Biochemist: The target is a bacterial thioredoxin-dependent peroxiredoxin: MATILTEGQKAPDFKGKDQNGKTVSLKDKKKKKLVLFFYSEDGSPTCTIEACNLRDNYALLKKNGFEVVGVSPDSEKSHKKFETKYSLPFTLVADESHDIVNKYGVWGEKQMFGNHYMGVHRTTFVIDEKGIIRKIFLKPKNKAHAEEIIKEWAKLNS

The starting minibinder is: QLLKDFLSPDLVPDELTEEMEEEVMRRFSKVVKSRGGGKFSPETLRKLEWEFEAIAVEVLEENQ

Structural biologist: Every structure and outcome here is a computed prediction, with no binding measured.

Biochemist: Is mutating the binder's glutamine 64 to leucine expected to enhance or reduce affinity?

Structural biologist: Gln64, in a loop, has no steady target contact. The mutation is expected to do neither. Leucine finds no partner either, so the starting design remains our template.

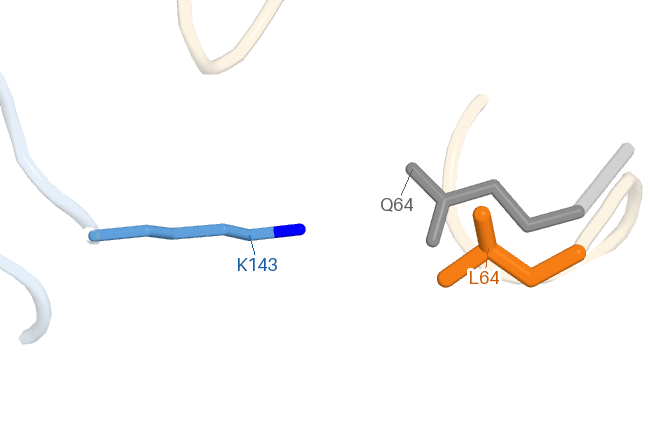
Glutamine 64 to leucine, with the old side chain gray, the new orange and target Lys143 blue. Here and below, any dashes link polar atoms that lie close in one sampled model; the description keeps to bonds found in a majority of the models.

Biochemist: Should leucine 7 to histidine and leucine 11 to tyrosine go into affinity maturation?

Structural biologist: In the binder's loop, Leu7 grazes target Thr46, while Leu11 rests against target Ile49, Asn142 and Lys143. They're optional; predicted binding seems unaffected, and the template stays. The binder shifts, with histidine brushing target Gln111 and tyrosine holding no steady contact.

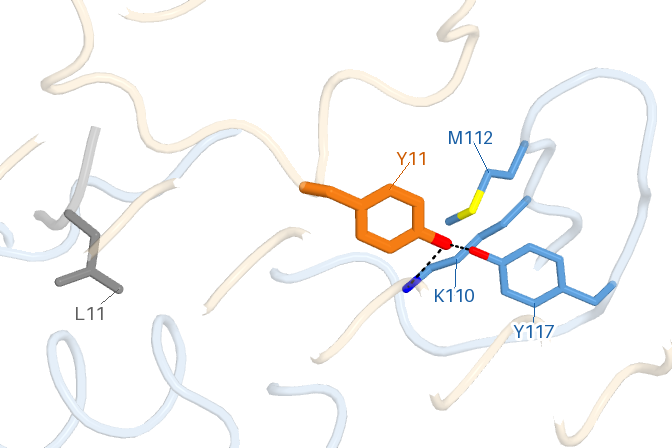
Leucine 11 to tyrosine, old binder overlaid on the new pose, with target Lys110, Met112 and Tyr117.

Biochemist: Tell me what serine 8 to asparagine, phenylalanine 28 to isoleucine and tryptophan 50 to tyrosine do to affinity.

Structural biologist: Ser8 hydrogen-bonds to target Asn142, Phe28 meets target Met112 and Phe113, and Trp50 covers target Glu41 and Gly43 through Pro45. Together they lower predicted affinity. The pose moves, and asparagine bonds to target Gln111 and Tyr117. Isoleucine loses Met112 and tyrosine loses Glu41, so reduced packing may contribute.

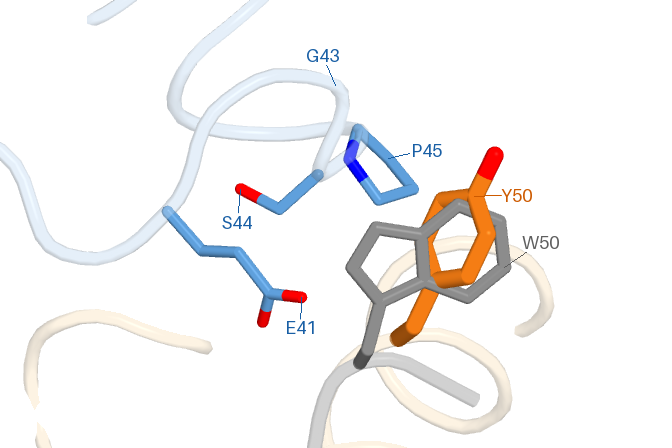
Tryptophan 50 to tyrosine, with target Glu41, Gly43, Ser44 and Pro45.

Biochemist: True or false: phenylalanine 6 to tyrosine strengthens binding.

Structural biologist: Loop residue Phe6 leans on target Met112. False; modelled binding is essentially unchanged. Tyrosine instead touches target Phe113 and bonds to its backbone, apparently an even trade.

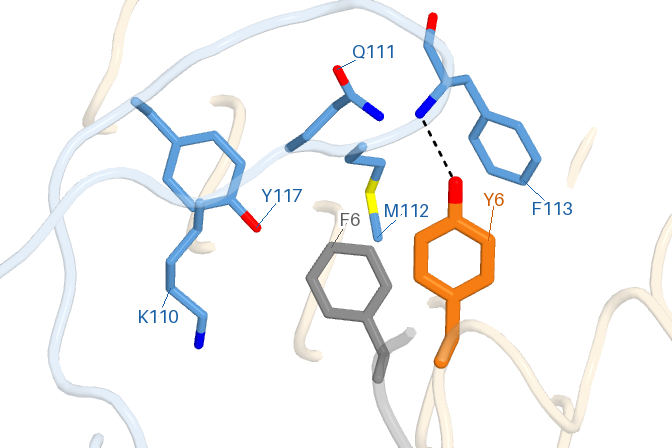
Phenylalanine 6 to tyrosine, with target Met112 and Phe113.

Biochemist: Is phenylalanine 40 to tyrosine expected to enhance or reduce affinity?

Structural biologist: Phe40, in a loop, only skims target Asn115. Neither is expected. Tyrosine skims it too, so the hydroxyl seems to add little.

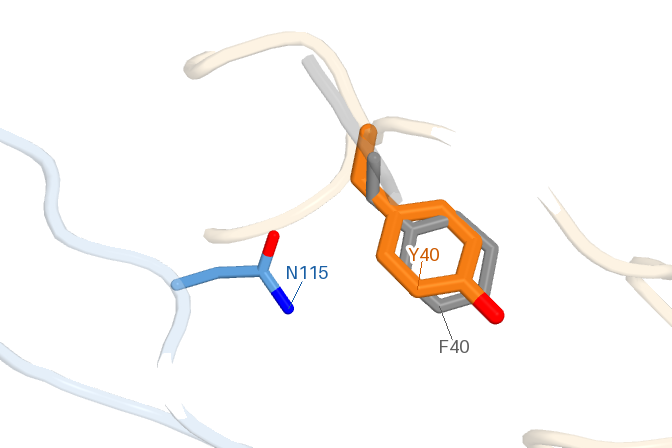
Phenylalanine 40 to tyrosine, with target Asn115.

Biochemist: Should valine 12 to isoleucine and valine 57 to isoleucine go forward?

Structural biologist: Loop residue Val12 has no steady partner; Val57, in helix 2, just reaches target Pro45 and Ile49. Yes; they seem to boost predicted binding and enter the template. Ile57 settles against Pro45 while Ile12 stays free. Better hydrophobic packing may explain it, though neither mutation is tested alone.

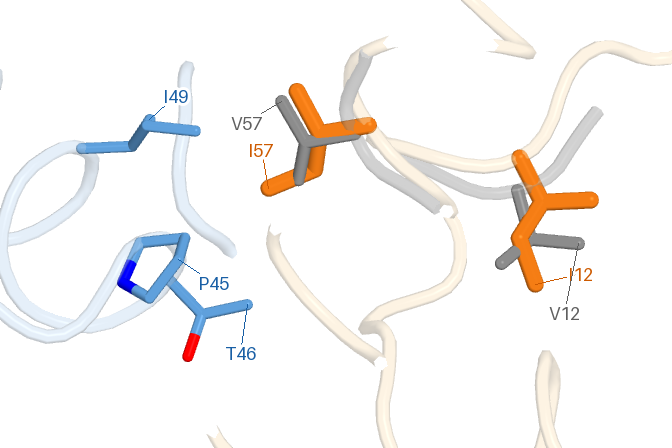
Valines 12 and 57 to isoleucine, with target Pro45, Thr46 and Ile49.

Biochemist: Tell me what leucine 7 to glutamate, glutamate 49 to valine and glutamate 53 to serine do.

Structural biologist: Leu7 grazes target Thr46. On helix 2, Glu49 salt-bridges target Lys110 and bonds to target Tyr117, while Glu53 contacts target Pro45 and bonds to Thr46. They lower predicted affinity sharply. No reliable pose emerges, plausibly because both glutamates' polar anchors are gone.

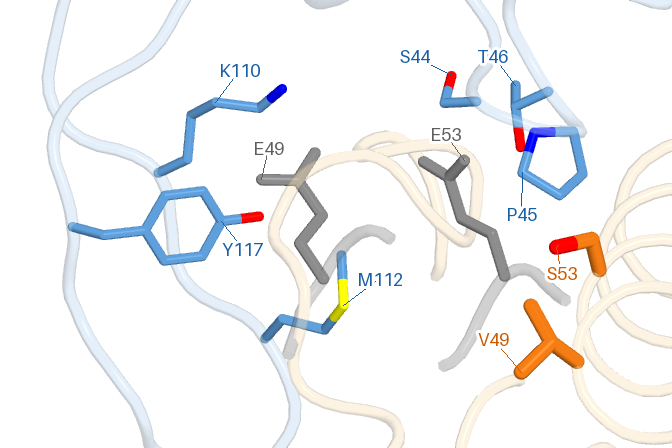
Glutamate 49 to valine and glutamate 53 to serine, with target Thr46, Lys110 and Tyr117.

Biochemist: True or false: phenylalanine 28 to valine strengthens binding.

Structural biologist: Phe28, in helix 1, lies against target Met112 and Phe113. False; computed binding hardly changes, so phenylalanine stays. Valine keeps only Phe113, but binder Glu49 picks up Met112, perhaps compensating.

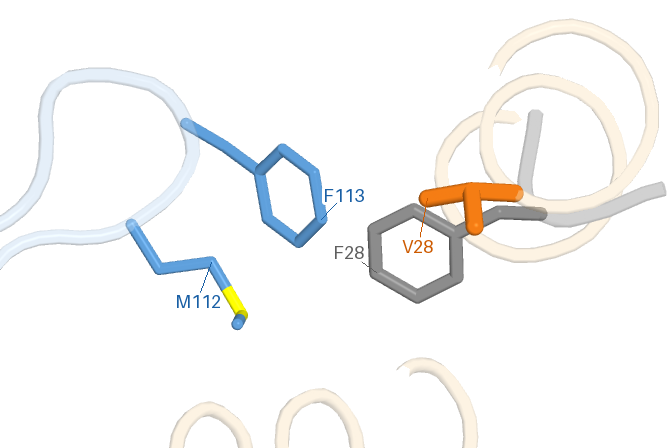
Phenylalanine 28 to valine, with target Met112 and Phe113.

Biochemist: Is leucine 2 to arginine expected to enhance or reduce affinity?

Structural biologist: Loop residue Leu2 touches target Phe113. The mutation is expected to enhance it, and joins the template. Arginine has no steady partner, but binder Gln1 now meets Phe113 and bonds to the target backbone there and at Gln111, suggesting an indirect benefit.

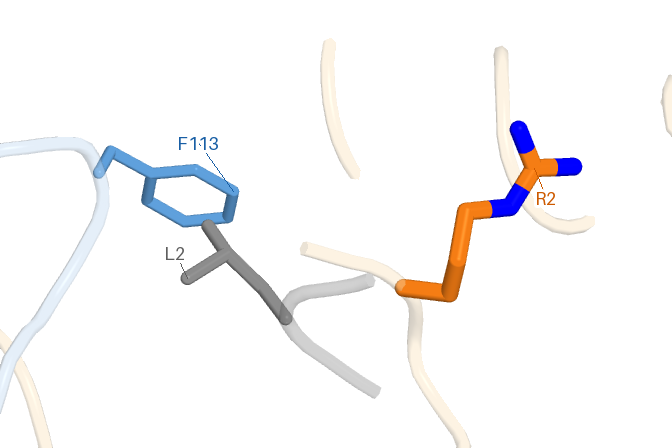
Leucine 2 to arginine, with target Phe113.

Biochemist: Should serine 8 to aspartate, glutamate 49 to tyrosine and phenylalanine 52 to leucine go forward?

Structural biologist: Ser8 bonds to target Asn142, Glu49 holds target Lys110 and Tyr117, and Phe52 contacts target Phe113. No; they seem to undermine predicted binding. In a shifted pose, aspartate and tyrosine bond to target Gln111's backbone, while leucine scarcely reaches Phe113. Losing the salt bridge and aromatic packing may outweigh those gains.

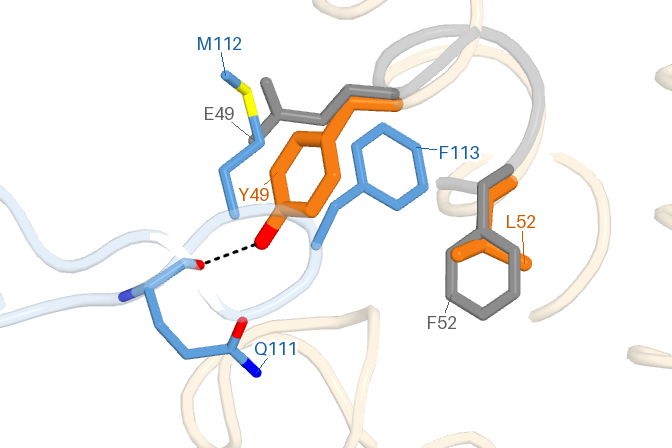
Glutamate 49 to tyrosine and phenylalanine 52 to leucine, old binder overlaid on the new pose, with target Gln111, Met112 and Phe113.

Biochemist: Tell me what leucine 45 to aspartate does.

Structural biologist: Leu45, in helix 2, nestles against target Asn115 and Tyr117. The mutation lowers predicted affinity greatly. Aspartate keeps only Tyr117, and binder Arg46 loses target Tyr117 and Met118. Burying a short, charged side chain here is probably costly.

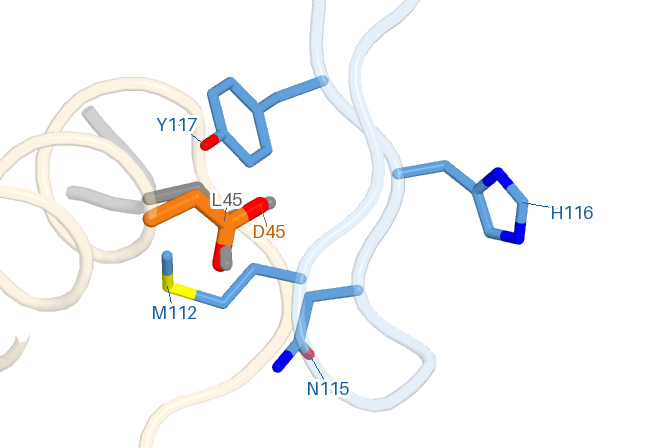
Leucine 45 to aspartate, with target Asn115 and Tyr117.

Biochemist: True or false: leucine 11 to aspartate with leucine 45 to glutamine strengthens binding.

Structural biologist: Leu11 touches target Ile49, Asn142 and Lys143; Leu45 touches target Asn115 and Tyr117. False; predicted binding is about level, and the template stands. The pose shifts, and aspartate salt-bridges target Lys110. Glutamine keeps only Tyr117, so the previous round's penalty may reflect charge, unless the new bridge masks a loss.

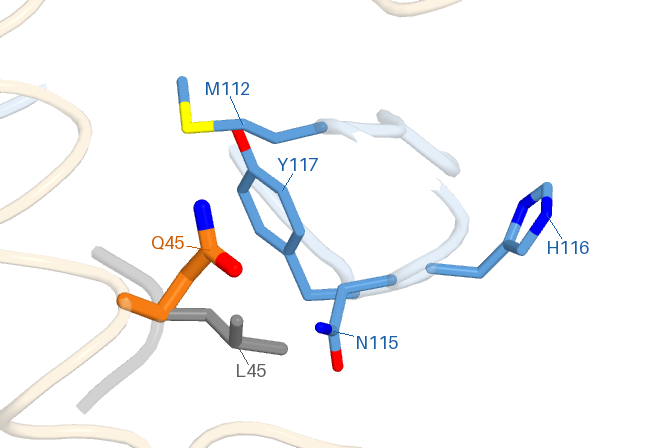
Leucine 45 to glutamine, with target Asn115 and Tyr117.

Biochemist: Are leucine 7 to methionine, aspartate 10 to threonine and leucine 11 to serine expected to enhance or reduce affinity?

Structural biologist: Leu7 grazes target Thr46, Asp10 bonds to the target backbone from Asn142 to Ala144, and Leu11 packs as before. They're expected to enhance it, giving a new template. The binder repositions: methionine lies on target Met112 and Phe113, threonine bonds to target His121, and serine brushes target Lys110. Binder Phe6 and Ser8 pair backbones with target Phe113 and Gln111. That may help, though Phe6 also pairs this way in rounds without a gain.

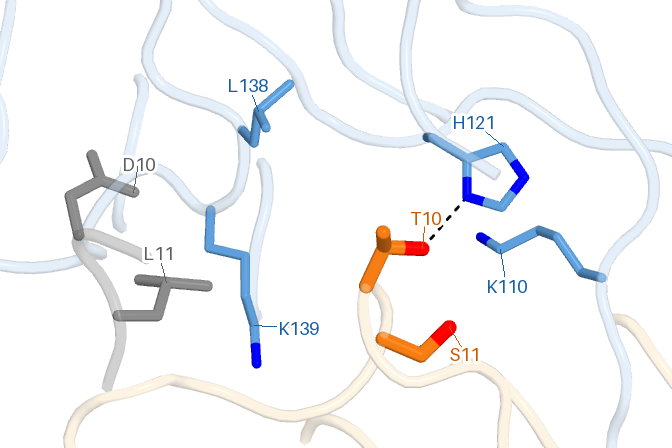
Aspartate 10 to threonine and leucine 11 to serine, old binder overlaid on the new pose, with target Lys110 and His121.

Biochemist: Should glutamate 53 to leucine go forward?

Structural biologist: Glu53 sits against target Pro45 and Thr46, hydrogen-bonding to target Ser44 and Thr46's backbone. No; it seems to undermine modelled binding. Leucine preserves the packing but cannot make those bonds, which suggests they matter.

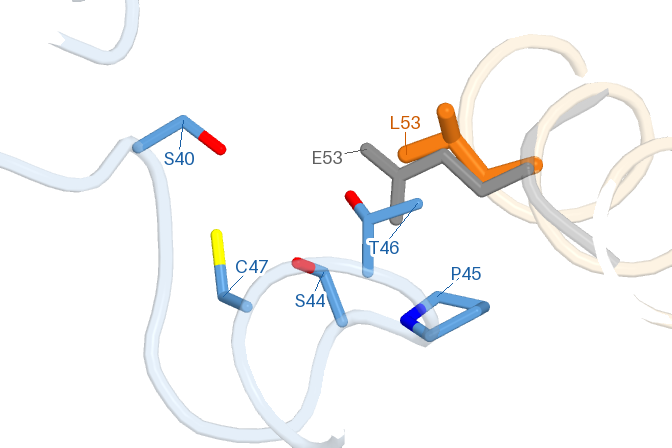
Glutamate 53 to leucine, with target Ser44, Pro45 and Thr46.

Biochemist: Tell me what proline 13 to glutamine and glutamate 49 to methionine do.

Structural biologist: Loop residue Pro13 lacks a steady partner; Glu49 engages target Lys110, Met112 and Tyr117. They lower computed affinity. Glutamine stays free and methionine retains only Met112, so the missing salt bridge and hydrogen bond are the likelier cause.

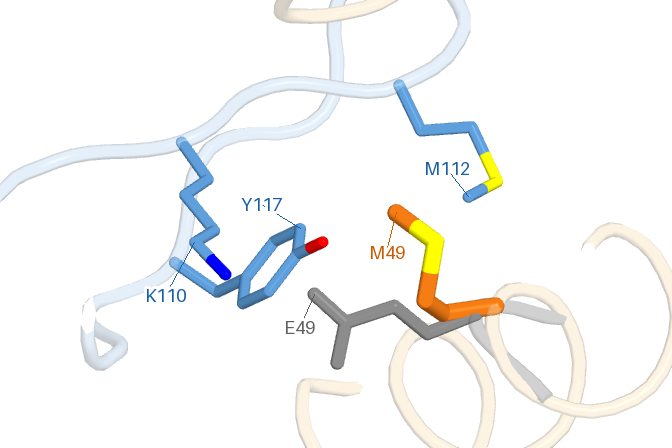
Glutamate 49 to methionine, with target Lys110, Met112 and Tyr117.

Biochemist: True or false: serine 11 to proline, leucine 48 to phenylalanine and glutamate 53 to aspartate strengthen binding.

Structural biologist: Ser11 brushes target Lys110, Leu48 meets target Met112, and Glu53 grips target Ser44 through Thr46. False; predicted binding gets much weaker. Phenylalanine keeps Met112, aspartate loses Ser44, and proline has no steady contact. Binder Thr10 also loses its bond to target His121. A shorter acid and a stiffer loop could both contribute.

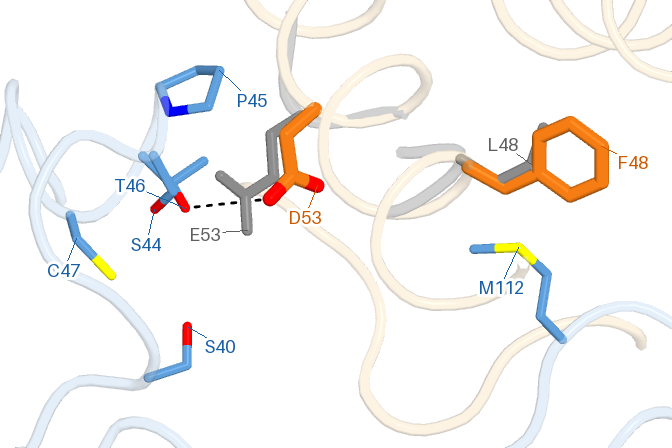
Glutamate 53 to aspartate and leucine 48 to phenylalanine, with target Ser44, Thr46 and Met112.

Biochemist: Which design ranks best overall?

Structural biologist: The template carrying Arg2, Met7, Thr10, Ser11, Ile12 and Ile57, predicted to bind far better than the start: QRLKDFMSPTSIPDELTEEMEEEVMRRFSKVVKSRGGGKFSPETLRKLEWEFEAIAIEVLEENQ

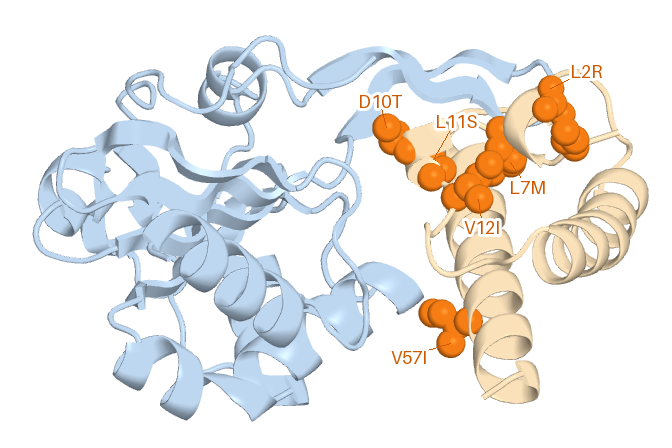
The final complex, target pale blue and binder pale orange, with mutated side chains as orange spheres.

Biochemist: What does this target want from a binder?

Structural biologist: The predictions favor two glutamates on helix 2: Glu49 for target Lys110 and Tyr117, and Glu53 for target Ser44 and Thr46. Around them, they favor an uncharged residue such as Leu45 against target Tyr117, with bulky Trp50 and Ile57 over target Pro45. Hydrophobic binder residues 6, 7, 28 and 48 surround target Met112 and Phe113, while the binder's loop pairs with that backbone and offers polar Thr10 to target His121. They disfavor aspartate at 45 and leucine at 53, and every other replacement of either glutamate also fares worse, though always alongside other mutations.